The surface this antibody Fv covers on its target, a bacterial thioesterase domain-containing protein, is mostly β-strand, edged by loops and helix. Hydrophobic side chains lie exposed there among charged and polar ones.

Target sequence: MNDQQHFMRLERMYLSAPYNQQLYHNNTIKVTREQAIITTEVMEKHFHGAGAMHGSVYFKLLDDAAFFAVNSIIKDYMVYTVSFNVNLLRPVGTGIIKSVGMVKHQARNRLVAEANLYDQEGKLAACGTGNFMRSPLKLGEMPEYTRELSDEG

Starting binder: VH: QVQLVQSGAEVKKPGASVKVSCKASGYTFTRVYMNWVRQAPRQGLEWMGMISLASGTTRYAQKFKDRVTMTRDTSTSTVYMELSSLRSEDTAVYYCARQVVSRTSSEYKEYWGQGTLVTVSS VL: DIVMTQTPLSLSVTPGQPASISCRSSESDPVRQLLSERYWYLHKPGQPPQLLIYLDSNRASGVPDRFSGSGSGTDFTLKISRVEAEDVGVYYCMQKLFSLQTFGGGTKVEIK

Co-folded model of the target and the binder:
Amino acid sequence: MNDQQHFMRLERMYLSAPYNQQLYHNNTIKVTREQAIITTEVMEKHFHGAGAMHGSVYFKLLDDAAFFAVNSIIKDYMVYTVSFNVNLLRPVGTGIIKSVGMVKHQARNRLVAEANLYDQEGKLAACGTGNFMRSPLKLGEMPEYTRELSDEG
Amino acid sequence: QVQLVQSGAEVKKPGASVKVSCKASGYTFTRVYMNWVRQAPRQGLEWMGMISLASGTTRYAQKFKDRVTMTRDTSTSTVYMELSSLRSEDTAVYYCARQVVSRTSSEYKEYWGQGTLVTVSS
Amino acid sequence: DIVMTQTPLSLSVTPGQPASISCRSSESDPVRQLLSERYWYLHKPGQPPQLLIYLDSNRASGVPDRFSGSGSGTDFTLKISRVEAEDVGVYYCMQKLFSLQTFGGGTKVEIK
Repeated sequence: MNDQQHFMRLERMYLSAPYNQQLYHNNTIKVTREQAIITTEVMEKHFHGAGAMHGSVYFKLLDDAAFFAVNSIIKDYMVYTVSFNVNLLRPVGTGIIKSVGMVKHQARNRLVAEANLYDQEGKLAACGTGNFMRSPLKLGEMPEYTRELSDEG
Repeated sequence: QVQLVQSGAEVKKPGASVKVSCKASGYTFTRVYMNWVRQAPRQGLEWMGMISLASGTTRYAQKFKDRVTMTRDTSTSTVYMELSSLRSEDTAVYYCARQVVSRTSSEYKEYWGQGTLVTVSS
Repeated sequence: DIVMTQTPLSLSVTPGQPASISCRSSESDPVRQLLSERYWYLHKPGQPPQLLIYLDSNRASGVPDRFSGSGSGTDFTLKISRVEAEDVGVYYCMQKLFSLQTFGGGTKVEIK
């Protein structure tokens, strides 16, 4: 399986996940080698009681971007997040935001990735660093990853 | 099957307003943006703005922000674009367009309305 | 506001020959360049625009593989490996930054 096919299968897996389909809107993901960029729309349903984006949404977007950046270079297994540190820098309101994940270190047993979250005006709203490892879950056994890619669907 | 049907052609005088409708049918996804794009005679494509069908949130191109209003009616699956203080240079074909991301990351579809000609003449 | 500059303004191509269209963004900030997405459209008279390429390099559903998009930073290219008669029309690049969209001026492609 070449890199482009791997990236497209990872993107499909993200976009087809029930959590992403049911709780988030206007989602896109672009996976390239060691990088992932995720877009989503923040809506009032994502707000905490003080009227801004809930801290859990920051983590979700940062972790997902870092996760898929790491899995871009791991073709045989899903990875899992071991730990993730999040710095919340600015409140976020409604609108389109983006997270960018980037691999920073690859060792046999440990991968490190960073992620940045940008608000609707392109300002840094949060950043984080995560540690990842291979899981025992084979990508070749994941239905949304293994489903045949076709030019016509 | 997604289809976008726009309201018919309109002729307006300078200073008037026009309200173009765009009705969506044959879809189950209500969580995307609707964009409005126009093309004046002998000119290129020009983005006017967009509205989120889920939230009603709007963003307008700077050129139009003081004259354009986009609204939606979720019960009828219809989006409206209203342009006020019309000038002769607003003569154009106006399109609504909808982006749909399928469950597969390899499929991205855009649906466009048939276009609505708005003519502004004295 | 950014400007998207397309070159050339027009192309006359022998059927079966390759064509290349360039697009340059005026966005100077490297972070905003990274966050920006590029799209390519074909617009034929009497029809709505047709999406060819989204997210820089992905072909839209039903678009032939003779179309490819590439580029990074500020410079982006649409290539047609073998131009066919149905490829005639005006091609537009578009840059999307979050929700904001800016079209290029267009490139007219004709068969000679």

All structures and binding effects described here are computed, and experiments might show something different. Binder residues carry H: for the heavy chain or L: for the light chain, and residues without a prefix belong to the target. Numbering runs sequentially along each chain and follows no antibody scheme.

At the start, the light chain covers the strand residues around Lys98 and Tyr118, while the heavy chain meets Asn26, Glu41 and Met43. Each mutant is built on the best design so far, called the incumbent, and compared with it.

What happens on changing L:Leu35 to Gln, in CDR-L1, where the leucine rests against the target's Lys98 and Tyr118?

Prediction: The mutant scores far below the starting design, which remains the incumbent. It cannot be placed reliably on the target, so the glutamine's contacts are unknown. A polar amide is probably a poor substitute for leucine against an aromatic ring and the hydrocarbon stem of a lysine.

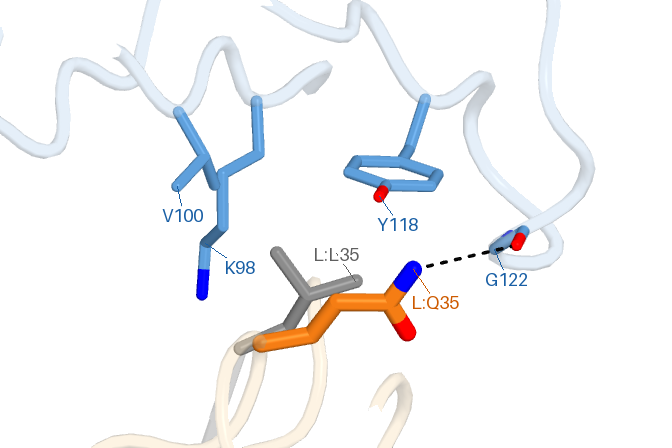
L:Leu35 to Gln, with the old side chain in gray, the new one in orange, and target residues Lys98, Val100, Tyr118 and Gly122 in blue. Throughout, dashed lines are the polar contacts of just the one model drawn; some don't hold up in repeat predictions, and the text doesn't count them.

What about H:Ser105 to Thr together with H:Glu107 to Gln, in CDR-H3, where the serine grazes Arg12 and the glutamate has no lasting partner on the target?

Prediction: Predicted affinity is higher, and both changes enter the incumbent. H:Thr105 lies against Asp151, while H:Gln107 stays free of the target. Nearby, the backbone of H:Thr104 gains a hydrogen bond to Arg147, and H:Ser106 meets Arg12. The added methyl group may help seat the loop, or losing a negative charge may ease its approach to the target's acidic tail, but neither change can be credited alone.

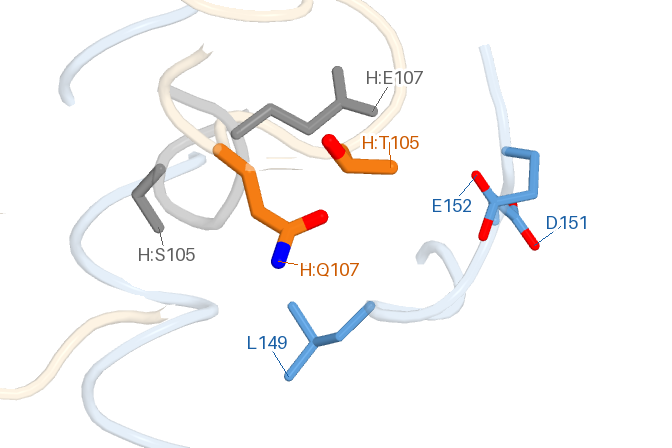
H:Ser105 to Thr and H:Glu107 to Gln near Leu149, Asp151 and Glu152, with the old binder overlaid on the new pose.

In CDR-L3, how does L:Leu97 to Phe fare, given that the leucine makes no consistent contact with the target?

Prediction: This mutant is predicted to bind better and becomes the incumbent. The phenylalanine settles against Glu121 and Gly122, and its neighbour L:Phe98 picks up Gln120. The larger, flat side chain seems to reach a loop that leucine cannot, where glycine leaves the backbone open to close packing.

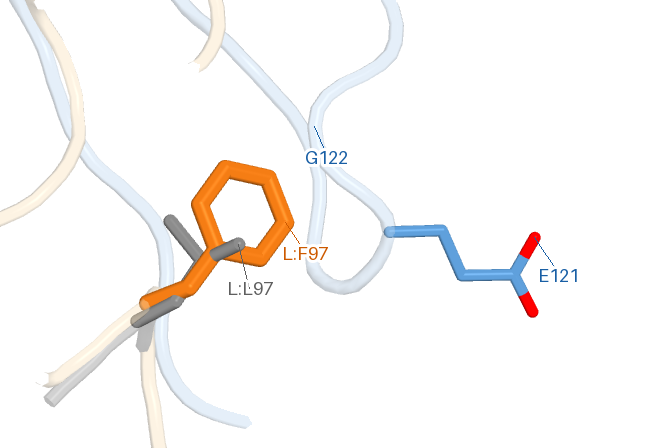
L:Leu97 to Phe beside the target's Glu121 and Gly122.

What follows from H:Thr105 to Gln, when the threonine in the incumbent's model now sits against Ser150 and Gly153?

Prediction: The two designs score about the same, so threonine stays. The glutamine lies against Glu11 and Leu15 and hydrogen-bonds to the backbone of Ile29, while H:Thr104 meets Arg12. Backbone hydrogen bonds from H:Tyr33 to Asn26 and from H:Thr104 to Arg147 are lost, so gains and losses may cancel.

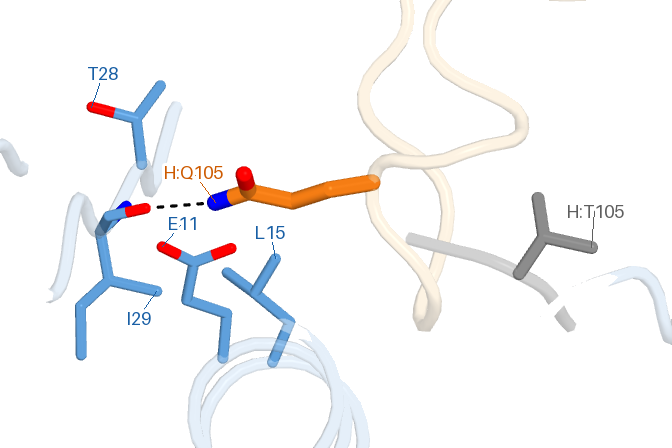
H:Thr105 to Gln with Glu11, Leu15, Thr28 and Ile29, the old binder superimposed on the new pose.

How does L:Asn58 to Gln compare, lengthening a CDR-L2 side chain that hydrogen-bonds to Lys30?

Prediction: Predicted affinity hardly moves, and the incumbent stands. The glutamine only brushes Gln4, and L:Ser57 also loses its bond to Lys30. The backbone bonds of H:Tyr33 and H:Thr104 go too, though the latter now leans on Arg147. The bonds to Lys30 appear to be worth little, perhaps because water can replace them.

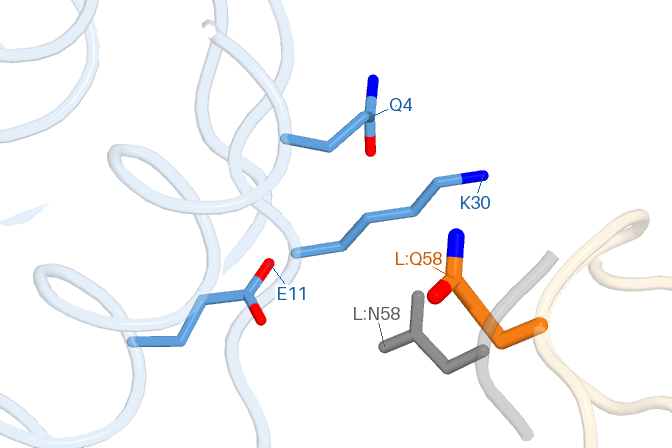
L:Asn58 to Gln, shown with Gln4, Glu11 and Lys30.

What is the effect of H:Tyr33 to Arg, in CDR-H1, where the tyrosine covers Asn26 and Ile96 and bonds to Asn26 through its backbone?

Prediction: The mutant scores about level with the incumbent and is not kept. Arginine covers the same residues without the backbone bond, while H:Ser55 slips off Met43 and L:Phe97 off Gly122. Its long stem and flat tip can plausibly stand in for much of the ring.

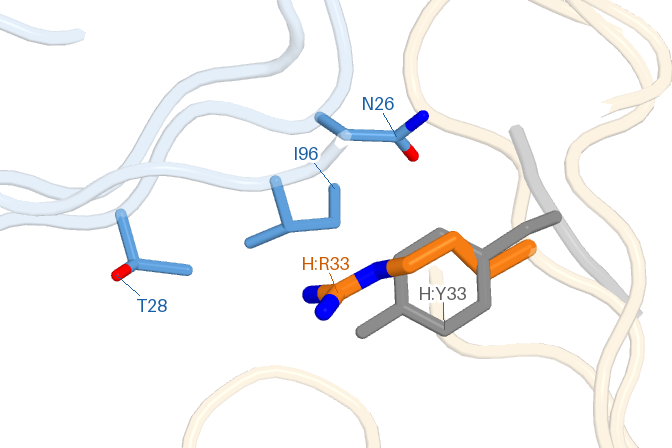
H:Tyr33 to Arg next to Asn26, Thr28 and Ile96.

In CDR-H2, what comes of H:Ser52 to Met, replacing a hydroxyl that hydrogen-bonds to Glu41?

Prediction: Binding is predicted to be much the same, and serine remains. Methionine gives up the hydrogen bond and lies along Glu41, Gly95 and Ile96, apparently an even exchange of polar contact for packing.

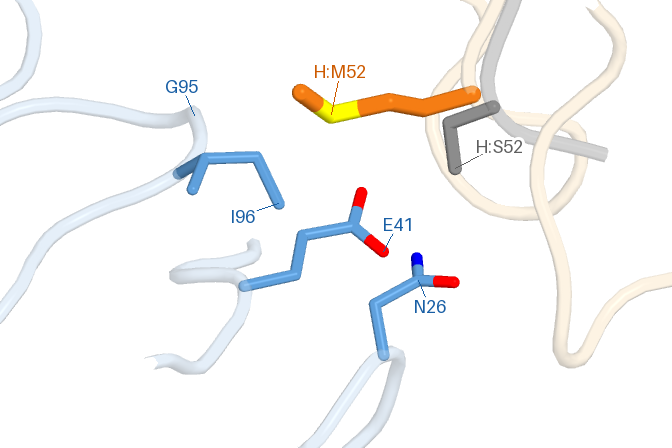
H:Ser52 to Met among Asn26, Glu41, Gly95 and Ile96.

And H:Arg103 to Lys, in CDR-H3, where the arginine skims Gln21 and Arg147?

Prediction: There is no clear difference, so arginine is retained. Lysine makes only glancing contact with Arg147. Keeping a long, positive side chain at a lightly engaged position probably disturbs little.

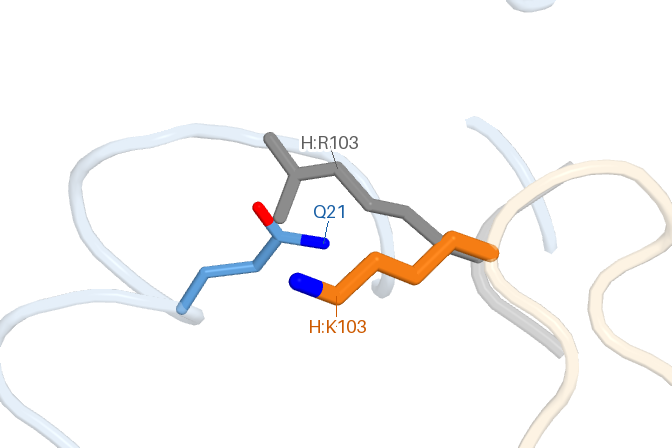
H:Arg103 to Lys near the target's Gln21.

What does H:Val32 to Gly do in CDR-H1, where the valine makes faint contact with Asn26?

Prediction: The mutant scores above the incumbent and takes its place. The backbone of H:Gly32 now hydrogen-bonds to Asn26, while that of H:Tyr33 ceases to. Since the bond merely moves, the benefit may come from removing a β-branched side chain that restricts the shape of the loop.

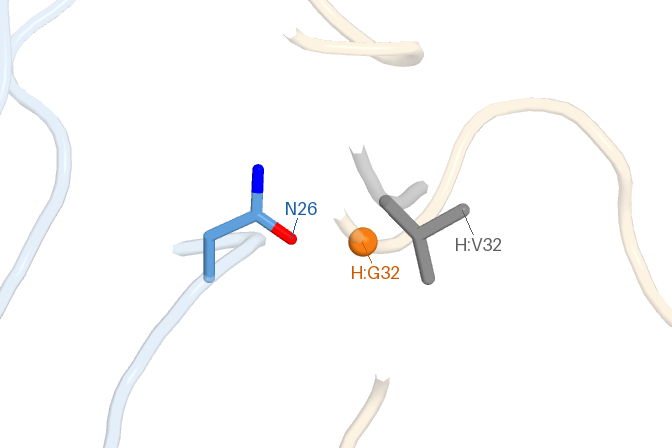
H:Val32 to Gly beside Asn26.

How do H:Gly32 to Asn and H:Arg59 to Gln fare together, when the glycine's backbone bonds to Asn26 and the CDR-H2 arginine just reaches Gln120 and Glu121?

Prediction: Predicted affinity is about equal, and neither change is carried forward. H:Asn32 keeps the backbone bond, and H:Gln59 has no regular contact. H:Thr105 gains Ser150, L:Leu34 gains Val100 and the L:Leu35 backbone bonds to Lys98, while H:Ala54 leaves Met43 and L:Phe98 leaves Tyr118. Asparagine, like glycine, accepts backbone shapes that valine resists, which may explain the tie, although the paired change could mask an effect.

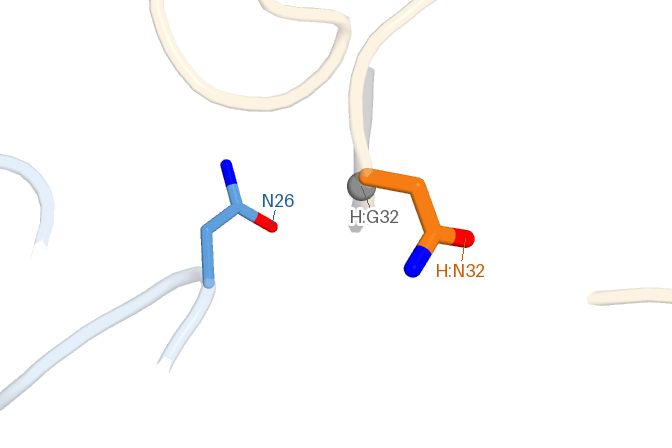
H:Gly32 to Asn beside Asn26.

What results from H:Gln107 to Asn, shortening a side chain with no settled target contact?

Prediction: The mutant is predicted to bind about as well, leaving the incumbent in place. Asparagine touches and hydrogen-bonds to Asp151. H:Tyr27 and H:Arg31 also engage Gly153, and H:Val101 meets Asn26, but H:Ala54 loses Met43 and L:Asn58 its bond to Lys30. The target's tail may be too mobile for contacts there to add much.

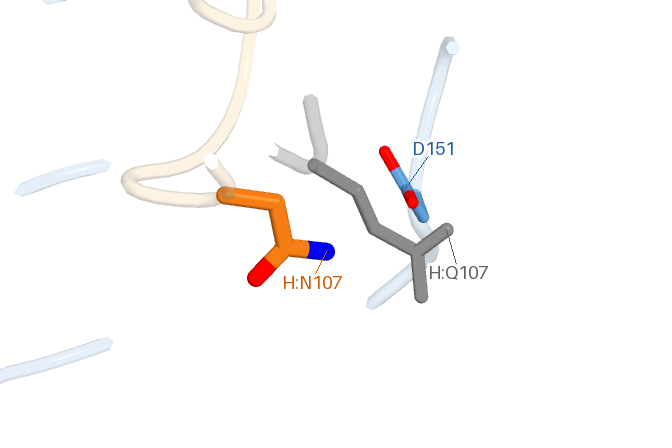
H:Gln107 to Asn with Asp151, the old binder overlaid on the new pose.

At the same unengaged position, what about H:Gln107 to Thr?

Prediction: The result is a near tie, and glutamine stays. Threonine finds no stable partner either, suggesting that there is little to choose among neutral polar side chains here.

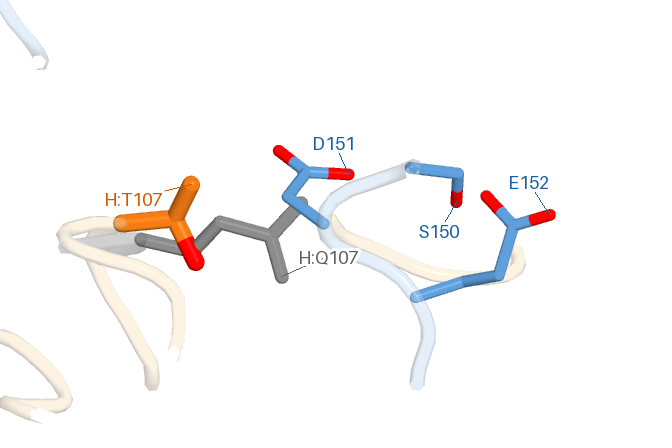
H:Gln107 to Thr, shown with Ser150, Asp151 and Glu152.

How does the design respond to H:Glu110 to Asp, at a CDR-H3 position that makes no sustained contact with the target?

Prediction: Modelled affinity is essentially unchanged, and the change is set aside. Aspartate likewise stays off the target, although H:Ser106 meets Glu11 and the L:Leu35 backbone bonds to Lys98. The same charge on a shorter stem presumably matters little outside the interface.

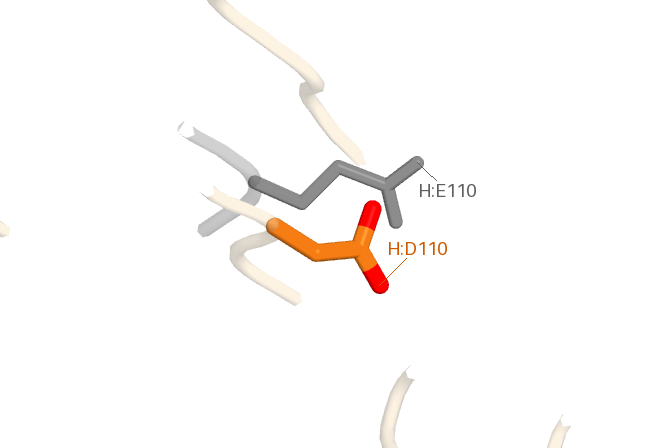
H:Glu110 to Asp, with no target residue near enough to show.

What happens with H:Thr105 to Asn plus L:Ser61 to Tyr, when the threonine now grazes Glu152 and the CDR-L2 serine has no firm contact?

Prediction: The pair scores on a par with the incumbent and is not adopted. H:Asn105 brushes Met8 and Arg12, and L:Tyr61 remains unengaged. Backbone bonds form from H:Thr104 to Arg12 and from L:Leu35 to Lys98, while H:Ala54 parts from Met43 and L:Phe98 from Tyr118. The shifting partners of H:105 suggest that it has no fixed niche.

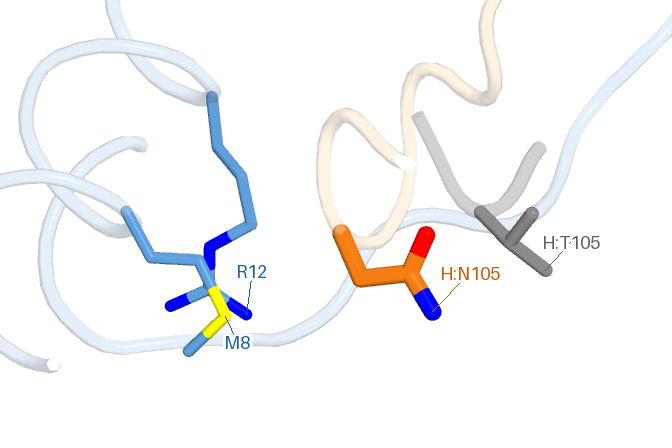
H:Thr105 to Asn near Met8 and Arg12, the old binder superimposed on the new pose.

What is the effect of H:Thr57 to Ser, in CDR-H2, where the threonine lightly touches Glu41 and Thr94?

Prediction: Predicted binding holds steady, and the incumbent is unchanged. Serine still skims Glu41, so the missing methyl group probably contributes little.

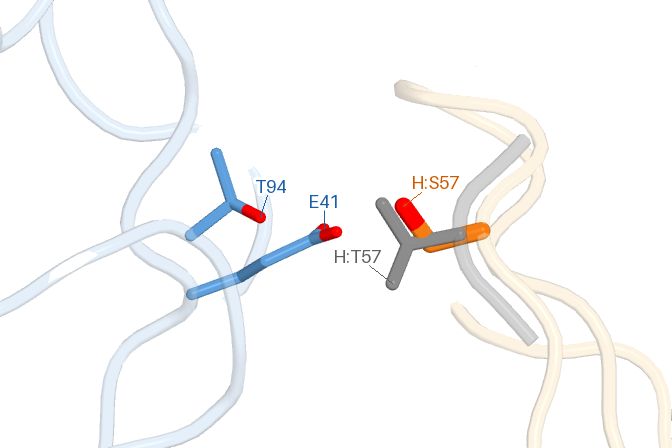
H:Thr57 to Ser near Glu41 and Thr94.

In the same loop, how does H:Ala54 to Ser compare, with the alanine nestled against Met43?

Prediction: The mutant scores neither clearly above nor below the incumbent, so alanine stays. Serine preserves the contact with Met43 and adds a hydrogen bond to Asn26. That bond may only repay the cost of taking the hydroxyl out of water.

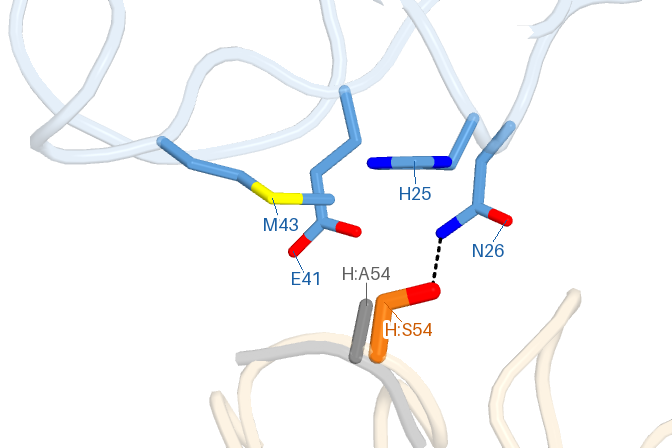
H:Ala54 to Ser among His25, Asn26, Glu41 and Met43.

What comes of L:Leu35 to Lys, replacing the leucine that lies against Lys98 and Tyr118?

Prediction: Predicted affinity is far lower, and leucine is kept. The lysine still contacts Tyr118, bonds through its backbone to Lys98 and hydrogen-bonds to the backbone of Gly122. However, L:Val31 loses Tyr118, L:Leu34 loses Ile37 and L:Phe98 loses Ile96. Repulsion from Lys98 may contribute, but neutral glutamine also fares badly, so the likelier common cause is a polar group disrupting a hydrophobic cluster.

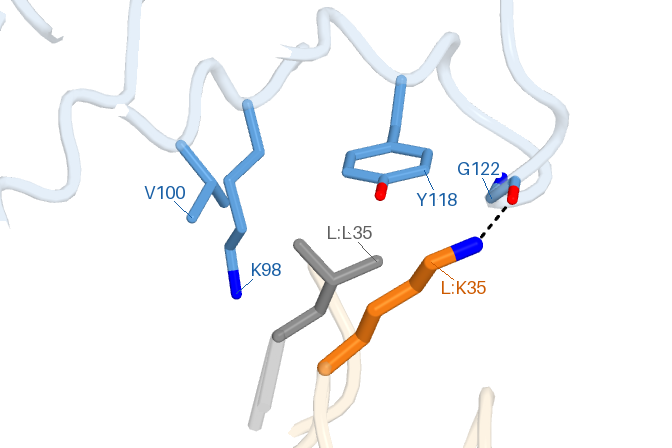
L:Leu35 to Lys with Lys98, Val100, Tyr118 and Gly122.

The best design overall carries H:Val32 to Gly, H:Ser105 to Thr, H:Glu107 to Gln and L:Leu97 to Phe. It is predicted to bind far better than the start, and its interface is modelled with confidence.

Final binder: VH: QVQLVQSGAEVKKPGASVKVSCKASGYTFTRGYMNWVRQAPRQGLEWMGMISLASGTTRYAQKFKDRVTMTRDTSTSTVYMELSSLRSEDTAVYYCARQVVSRTTSQYKEYWGQGTLVTVSS VL: DIVMTQTPLSLSVTPGQPASISCRSSESDPVRQLLSERYWYLHKPGQPPQLLIYLDSNRASGVPDRFSGSGSGTDFTLKISRVEAEDVGVYYCMQKFFSLQTFGGGTKVEIK

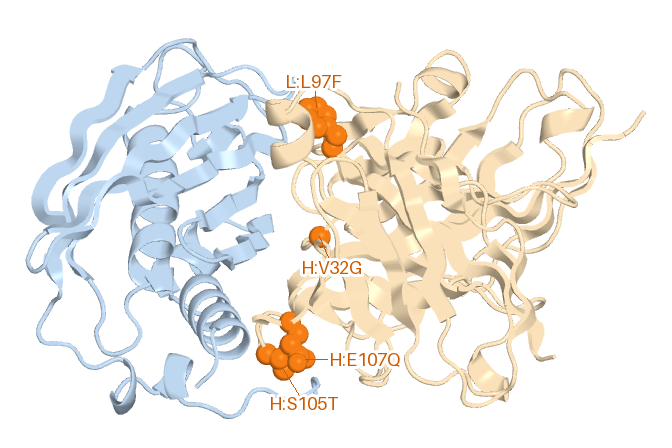
The final complex, with the target in pale blue, the binder in pale orange and the side chains that differ from the start as orange spheres.

What does this target want from a binder?

The predictions favor, above all, hydrophobic cover for the strands around Ile96, Lys98 and Tyr118. L:Leu35 is the clearest case, supported by L:Val31, L:Leu34 and L:Phe98, with L:Glu37 forming a salt bridge to Lys98. These supporting roles are inferred from contacts alone. An aromatic ring at L:97 extends the cover to the loop at Gly122.

On the heavy chain, the predictions favor glycine over valine at H:32, where the backbone bonds to Asn26, and accept either tyrosine or arginine at H:33 against Asn26 and Ile96. The small CDR-H2 residues facing Glu41 and Met43 tolerate the substitutions tried without gaining from them. In CDR-H3, H:Thr105 and H:Gln107 are favored as a pair over the original serine and glutamate, and other neutral polar residues do about as well. The thing to avoid is a polar or charged side chain at L:35, where even added hydrogen bonds are not predicted to make up for lost hydrophobic packing.